# A nanobody against the DAC domain of DisA

How can a nanobody hold a surface that mixes charged side chains, aromatic rings and exposed backbone? It must cover nonpolar atoms while compensating polar groups for the water they lose. This site on the DAC domain of the DNA integrity scanning protein DisA, from Acetivibrio thermocellus, posed that problem across a helix, a loop and a nearby strand.

Target sequence: DDEIIEVLRMMAPGTSLREGLDNILLARTGALIVIGDSEKVLSLVDGGFYINKDYTPAHIYELAKMDGAIILSKDLKKILYANALLVPDTSIPTAETGTRHKTADRVAKQTGEVVVSISQRRNIITIYMGSRKYILRET

Starting nanobody: QLQLVESGGGLVQAGGSMRLSCAASGTLSIIGMGWHRQAPGKQRELVAKIVGRSTLYDDSVKGRFTISRDNTKNTVYLQMNSLKVEDTAVYYCAALPLERPGASYWGQGTQVTVSS

All structures and binding effects here were computed and would need testing at the bench. Numbering is sequential along each chain, with no antibody scheme applied. Each design was made from the best so far, called the reference, and compared with it.

## 1. Leu98→Met/Glu99→Leu

In the binder's CDR3, Leu98 lay against target Tyr50 and made a backbone hydrogen bond to target Tyr81, while Glu99 paired backbones with that same Tyr50. The mutations seemed strongly unfavorable to predicted binding. No reliable pose emerged, and neither change could be blamed alone.

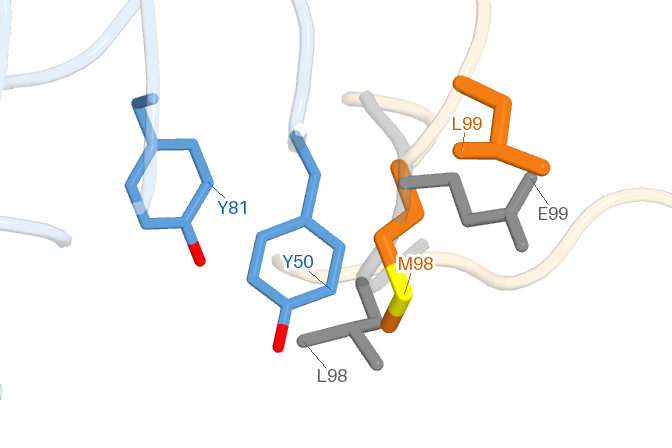
Leu98→Met/Glu99→Leu is shown with target Tyr50 and Tyr81, with old side chains gray, new ones orange and target residues blue. The close-ups each come from a single predicted structure, whose polar contacts are dashed; the text goes by what most predictions agree on, which may be fewer bonds.

## 2. Lys49→Thr/Arg100→Glu

Lys49 in CDR2 touched target Ser43 and hydrogen-bonded to its backbone; Arg100 in CDR3 grazed target Gly48 and Phe49. The variant showed greatly reduced predicted binding. Its placement was uncertain. Threonine may have been too short to replace lysine, or the loss of positive charge may have mattered.

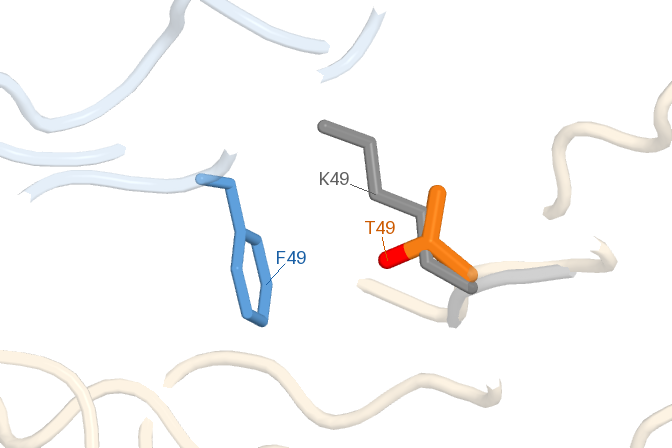
Lys49→Thr is shown with target Phe49, the old binder overlaid on the new pose.

## 3. Glu99→Phe/Gly102→Lys

Binder Glu99 shared a backbone hydrogen bond with target Tyr50, and binder Gly102 brushed target Asp46 and Gly47. This form was predicted to grip far less tightly. Added bulk may have distorted CDR3, but there was no dependable complex in which to check.

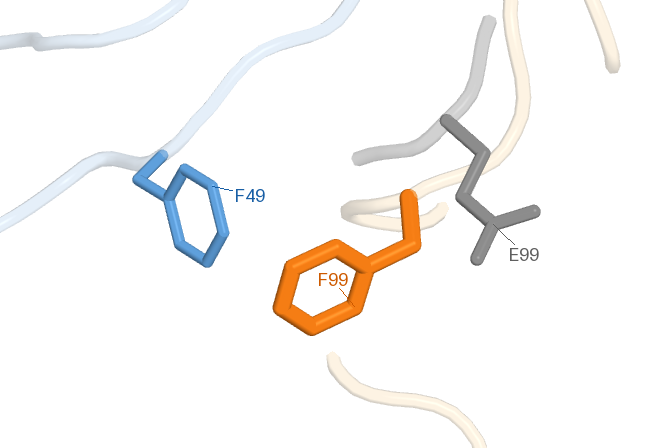
Glu99→Phe is shown with target Phe49, the old binder overlaid on the new pose.

## 4. Gly52→Arg/Leu98→Pro

Gly52 in CDR2 just reached target Glu39, while binder Leu98 contacted target Tyr50 and Tyr81. In the reference, this pair appeared highly unfavorable to computed binding. The nanobody found no convincing position. Both removing glycine and adding proline restrict a backbone, so either could have altered a loop.

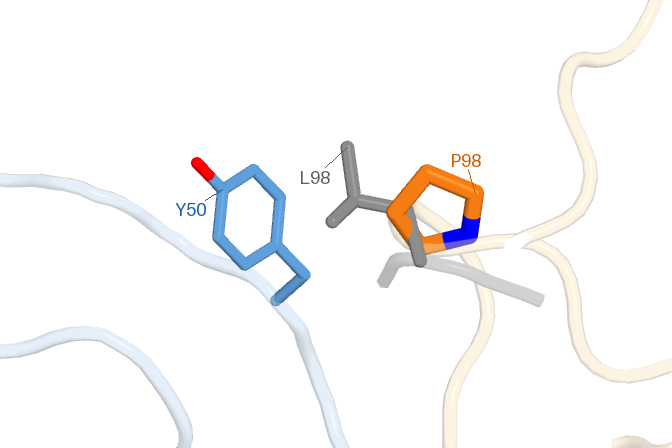
Leu98→Pro is shown with target Tyr50, the old binder overlaid on the new pose.

## 5. Leu98→Arg/Ser104→Tyr

Binder Leu98 met target Tyr50 and Tyr81, whereas Ser104, also in CDR3, had no consistent partner. The variant showed improved predicted binding and became the reference.

Arg98 still rested on target Tyr50, although the bond to target Tyr81 was gone, and binder Tyr104 hydrogen-bonded to target Asp46. Arginine can interact favorably with aromatic rings, and tyrosine carries its hydroxyl farther than serine. Either mutation could have supplied the gain.

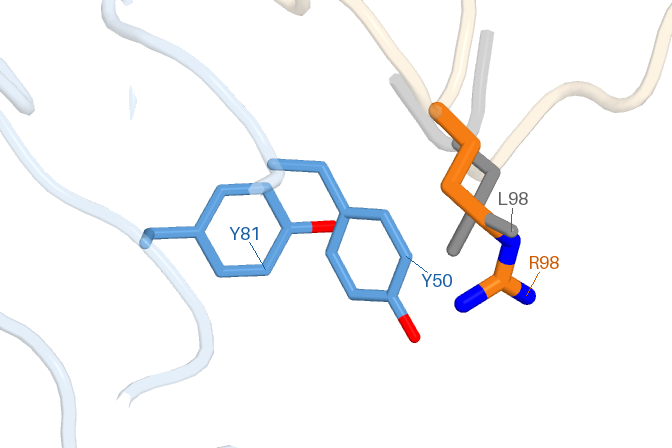
Leu98→Arg is shown with target Tyr50 and Tyr81.

## 6. Ser54→Thr

In the new reference, CDR2's Ser54 sat against target Glu39 and Lys40 and hydrogen-bonded to target Ser43. The threonine form was predicted to grip more tightly and was carried forward. It kept the packing but lost the hydrogen bond, suggesting that its extra methyl group improved the fit or steadied the loop.

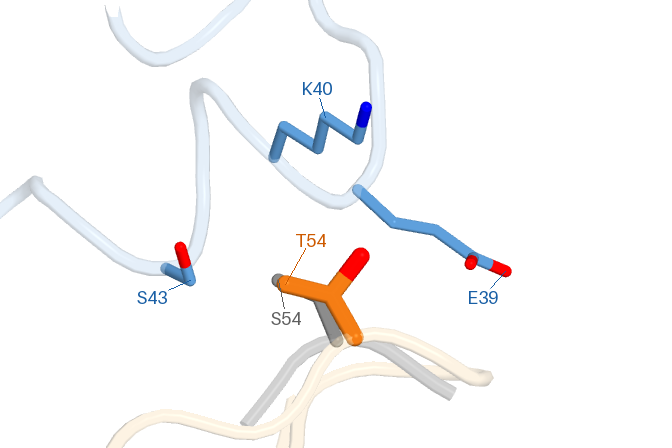
Ser54→Thr is shown with target Glu39, Lys40 and Ser43.

## 7. Thr54→Asp

Binder Thr54 leaned on Glu39 and Lys40 of the target helix. Aspartate there seemed very unfavorable to modelled binding. No trustworthy pose remained. Repulsion from target Glu39, or the cost of burying a charge, may have outweighed any attraction to the lysine.

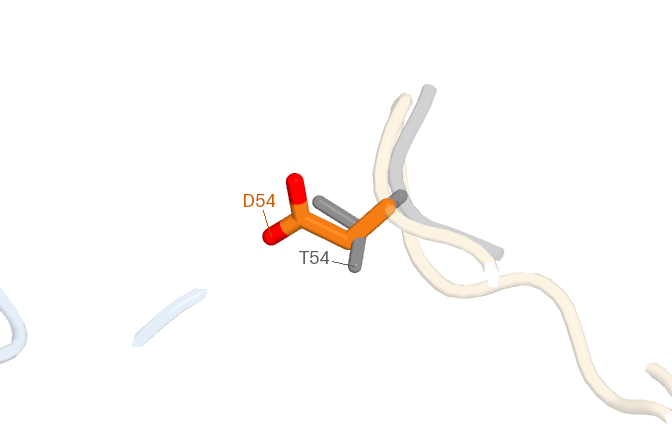
Thr54→Asp is shown with the old binder overlaid on the new pose and no target residue near enough to draw.

## 8. Thr54→Glu

Glutamate, a longer acid, replaced the same binder threonine beside target Glu39 and Lys40. The variant showed sharply reduced predicted binding. It could not be placed reliably, and the similar results for both acids suggested a problem of charge more than reach.

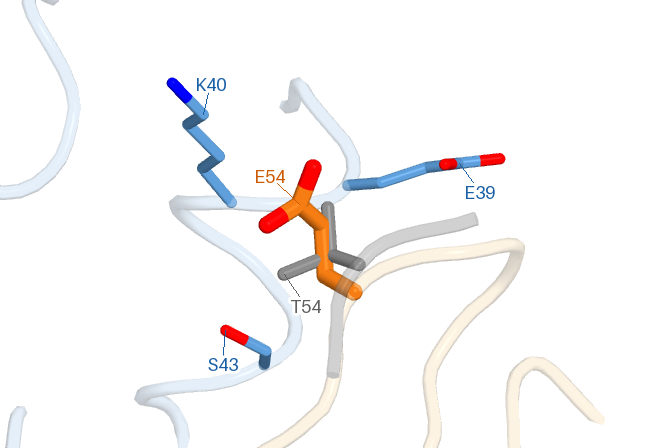
Thr54→Glu is shown with target Glu39, Lys40 and Ser43.

## 9. Thr54→Ala/Arg98→Pro

Binder Thr54 touched target Glu39 and Lys40, and binder Arg98 lay on target Tyr50. The mutated form was expected to hold much less tightly. Its contacts were unresolved. Alanine offers less packing surface and proline constrains the backbone, but their effects could not be separated.

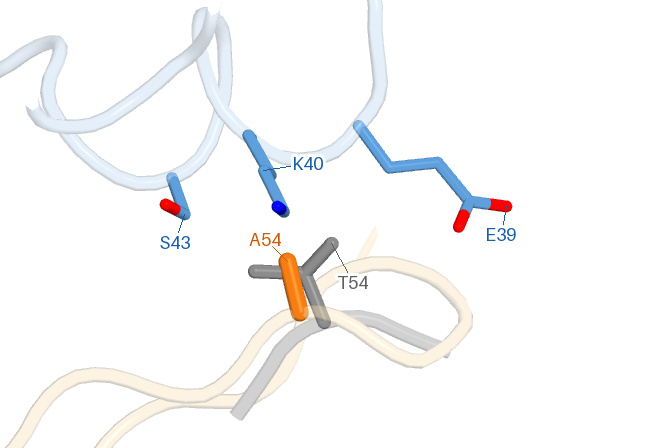
Thr54→Ala is shown with target Glu39, Lys40 and Ser43.

## 10. Pro101→Asn

Pro101 in CDR3 nestled against target Val45 and Tyr81, its backbone hydrogen-bonded to that of target Gly47. Asparagine appeared strongly unfavorable to predicted binding. No credible complex resulted, perhaps because a flexible, polar residue supplied neither proline's shape nor its nonpolar surface.

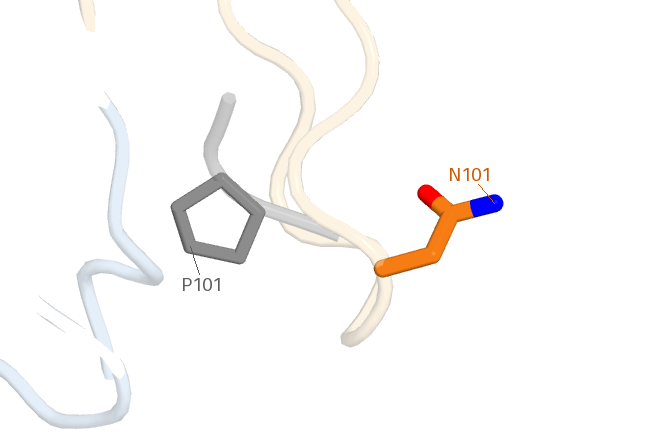
Pro101→Asn is shown with the old binder overlaid on the new pose and no target residue near enough to draw.

## 11. Arg98→Ile

This mutation replaced the binder arginine resting on target Tyr50 with a branched hydrocarbon side chain. The variant showed much weaker computed binding. Its pose was doubtful. Since leucine had supported a complex here, isoleucine's branching next to the backbone may have mattered alongside the lost charge.

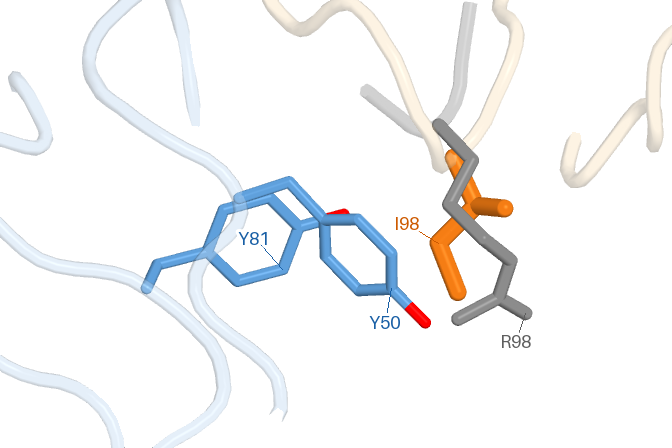
Arg98→Ile is shown with target Tyr50 and Tyr81.

## 12. Ser29→Asp

Ser29 in CDR1 made no lasting contact with the target. The aspartate form was predicted to grip more tightly and became the reference. Asp29 had no regular target partner either, so the contacts did not explain the gain.

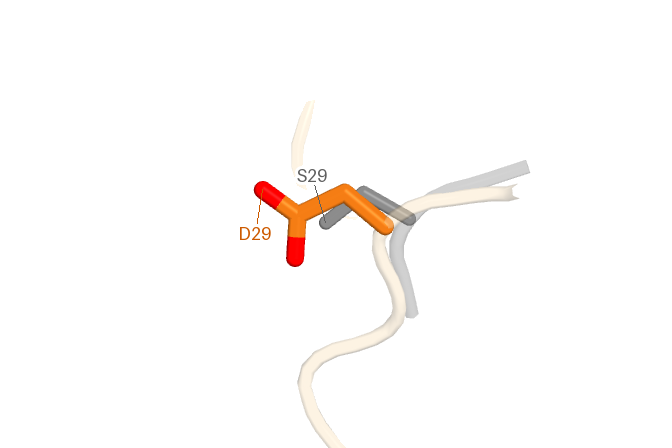
Ser29→Asp is shown with no target residue near enough to draw.

## 13. Pro101→Val

Binder Pro101 still contacted target Val45 and Tyr81 and bonded to the backbone of target Gly47. Valine seemed highly unfavorable to modelled binding. It preserved those contacts, yet neighboring binder Arg100 lost its packing against target Phe49. Proline's ring may therefore have helped position the surrounding loop.

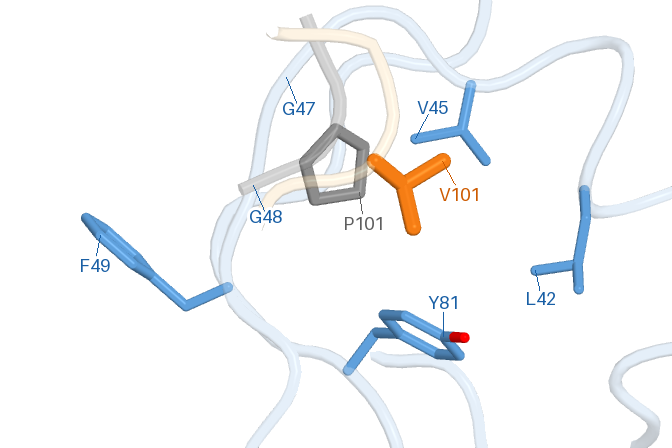
Pro101→Val is shown with target Leu42, Val45, Gly47, Gly48, Phe49 and Tyr81.

## 14. Arg98→Ile

Isoleucine again replaced the binder arginine against target Tyr50, now in the reference carrying Asp29. The variant showed greatly reduced predicted binding. Once more no secure pose emerged, suggesting that isoleucine suited this position poorly in either background.

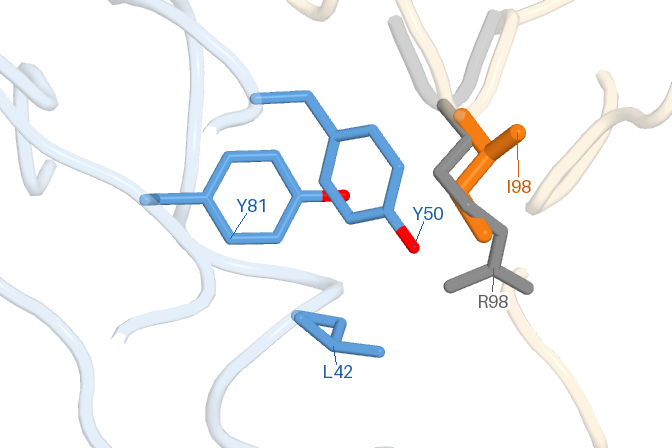
Arg98→Ile is shown with target Leu42, Tyr50 and Tyr81.

## 15. Arg100→Thr/Tyr104→His

Binder Arg100 lay against target Phe49, and binder Tyr104 hydrogen-bonded to target Asp46. This form was predicted to grip about as tightly, so the reference stayed.

Thr100 kept the contact with target Phe49, but His104 only skimmed target Asp46, and binder Pro101 lost its backbone bond to target Gly47. The contacts did not reveal why those losses cost so little.

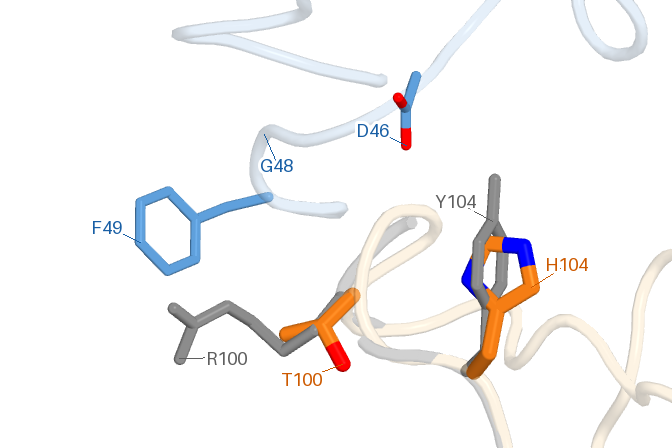
Arg100→Thr/Tyr104→His is shown with target Asp46, Gly48 and Phe49.

## What the target wants from a binder

Design 12 was the best overall, carrying Ser29→Asp/Ser54→Thr/Leu98→Arg/Ser104→Tyr. Its predicted binding was far better than the starting nanobody's, with moderate confidence in the modelled interface.

Final nanobody: QLQLVESGGGLVQAGGSMRLSCAASGTLDIIGMGWHRQAPGKQRELVAKIVGRTTLYDDSVKGRFTISRDNTKNTVYLQMNSLKVEDTAVYYCAALPRERPGAYYWGQGTQVTVSS

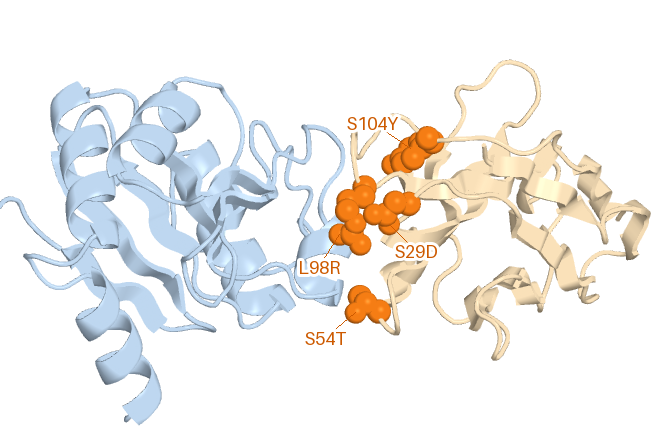
The whole final complex is shown with the target pale blue, the binder pale orange and side chains that differ from the start as orange spheres.

In this model, binder Ile31, Lys49, Val51, Arg53, Thr54 and Leu56 engaged the target helix from Glu39 to Ser43. CDR3 followed the target loop from Val45 to Tyr50, making backbone hydrogen bonds through binder Glu99 and Pro101. Framework Lys62 added a salt bridge to target Asp89.

The predictions favor a small, neutral side chain at binder position 54, preferably threonine, and proline at 101. They favor arginine at 98 together with tyrosine at 104, and aspartate at 29 for reasons unseen at the interface. Binder positions 100 and 104 allow some latitude, having accepted threonine and histidine as a pair.

They argue against acids at binder position 54, isoleucine at 98, and asparagine or valine at 101. Proline at 98 and the replacements tried for binder Lys49, Gly52, Glu99 and Gly102 also warrant caution, although each was tested only alongside another mutation.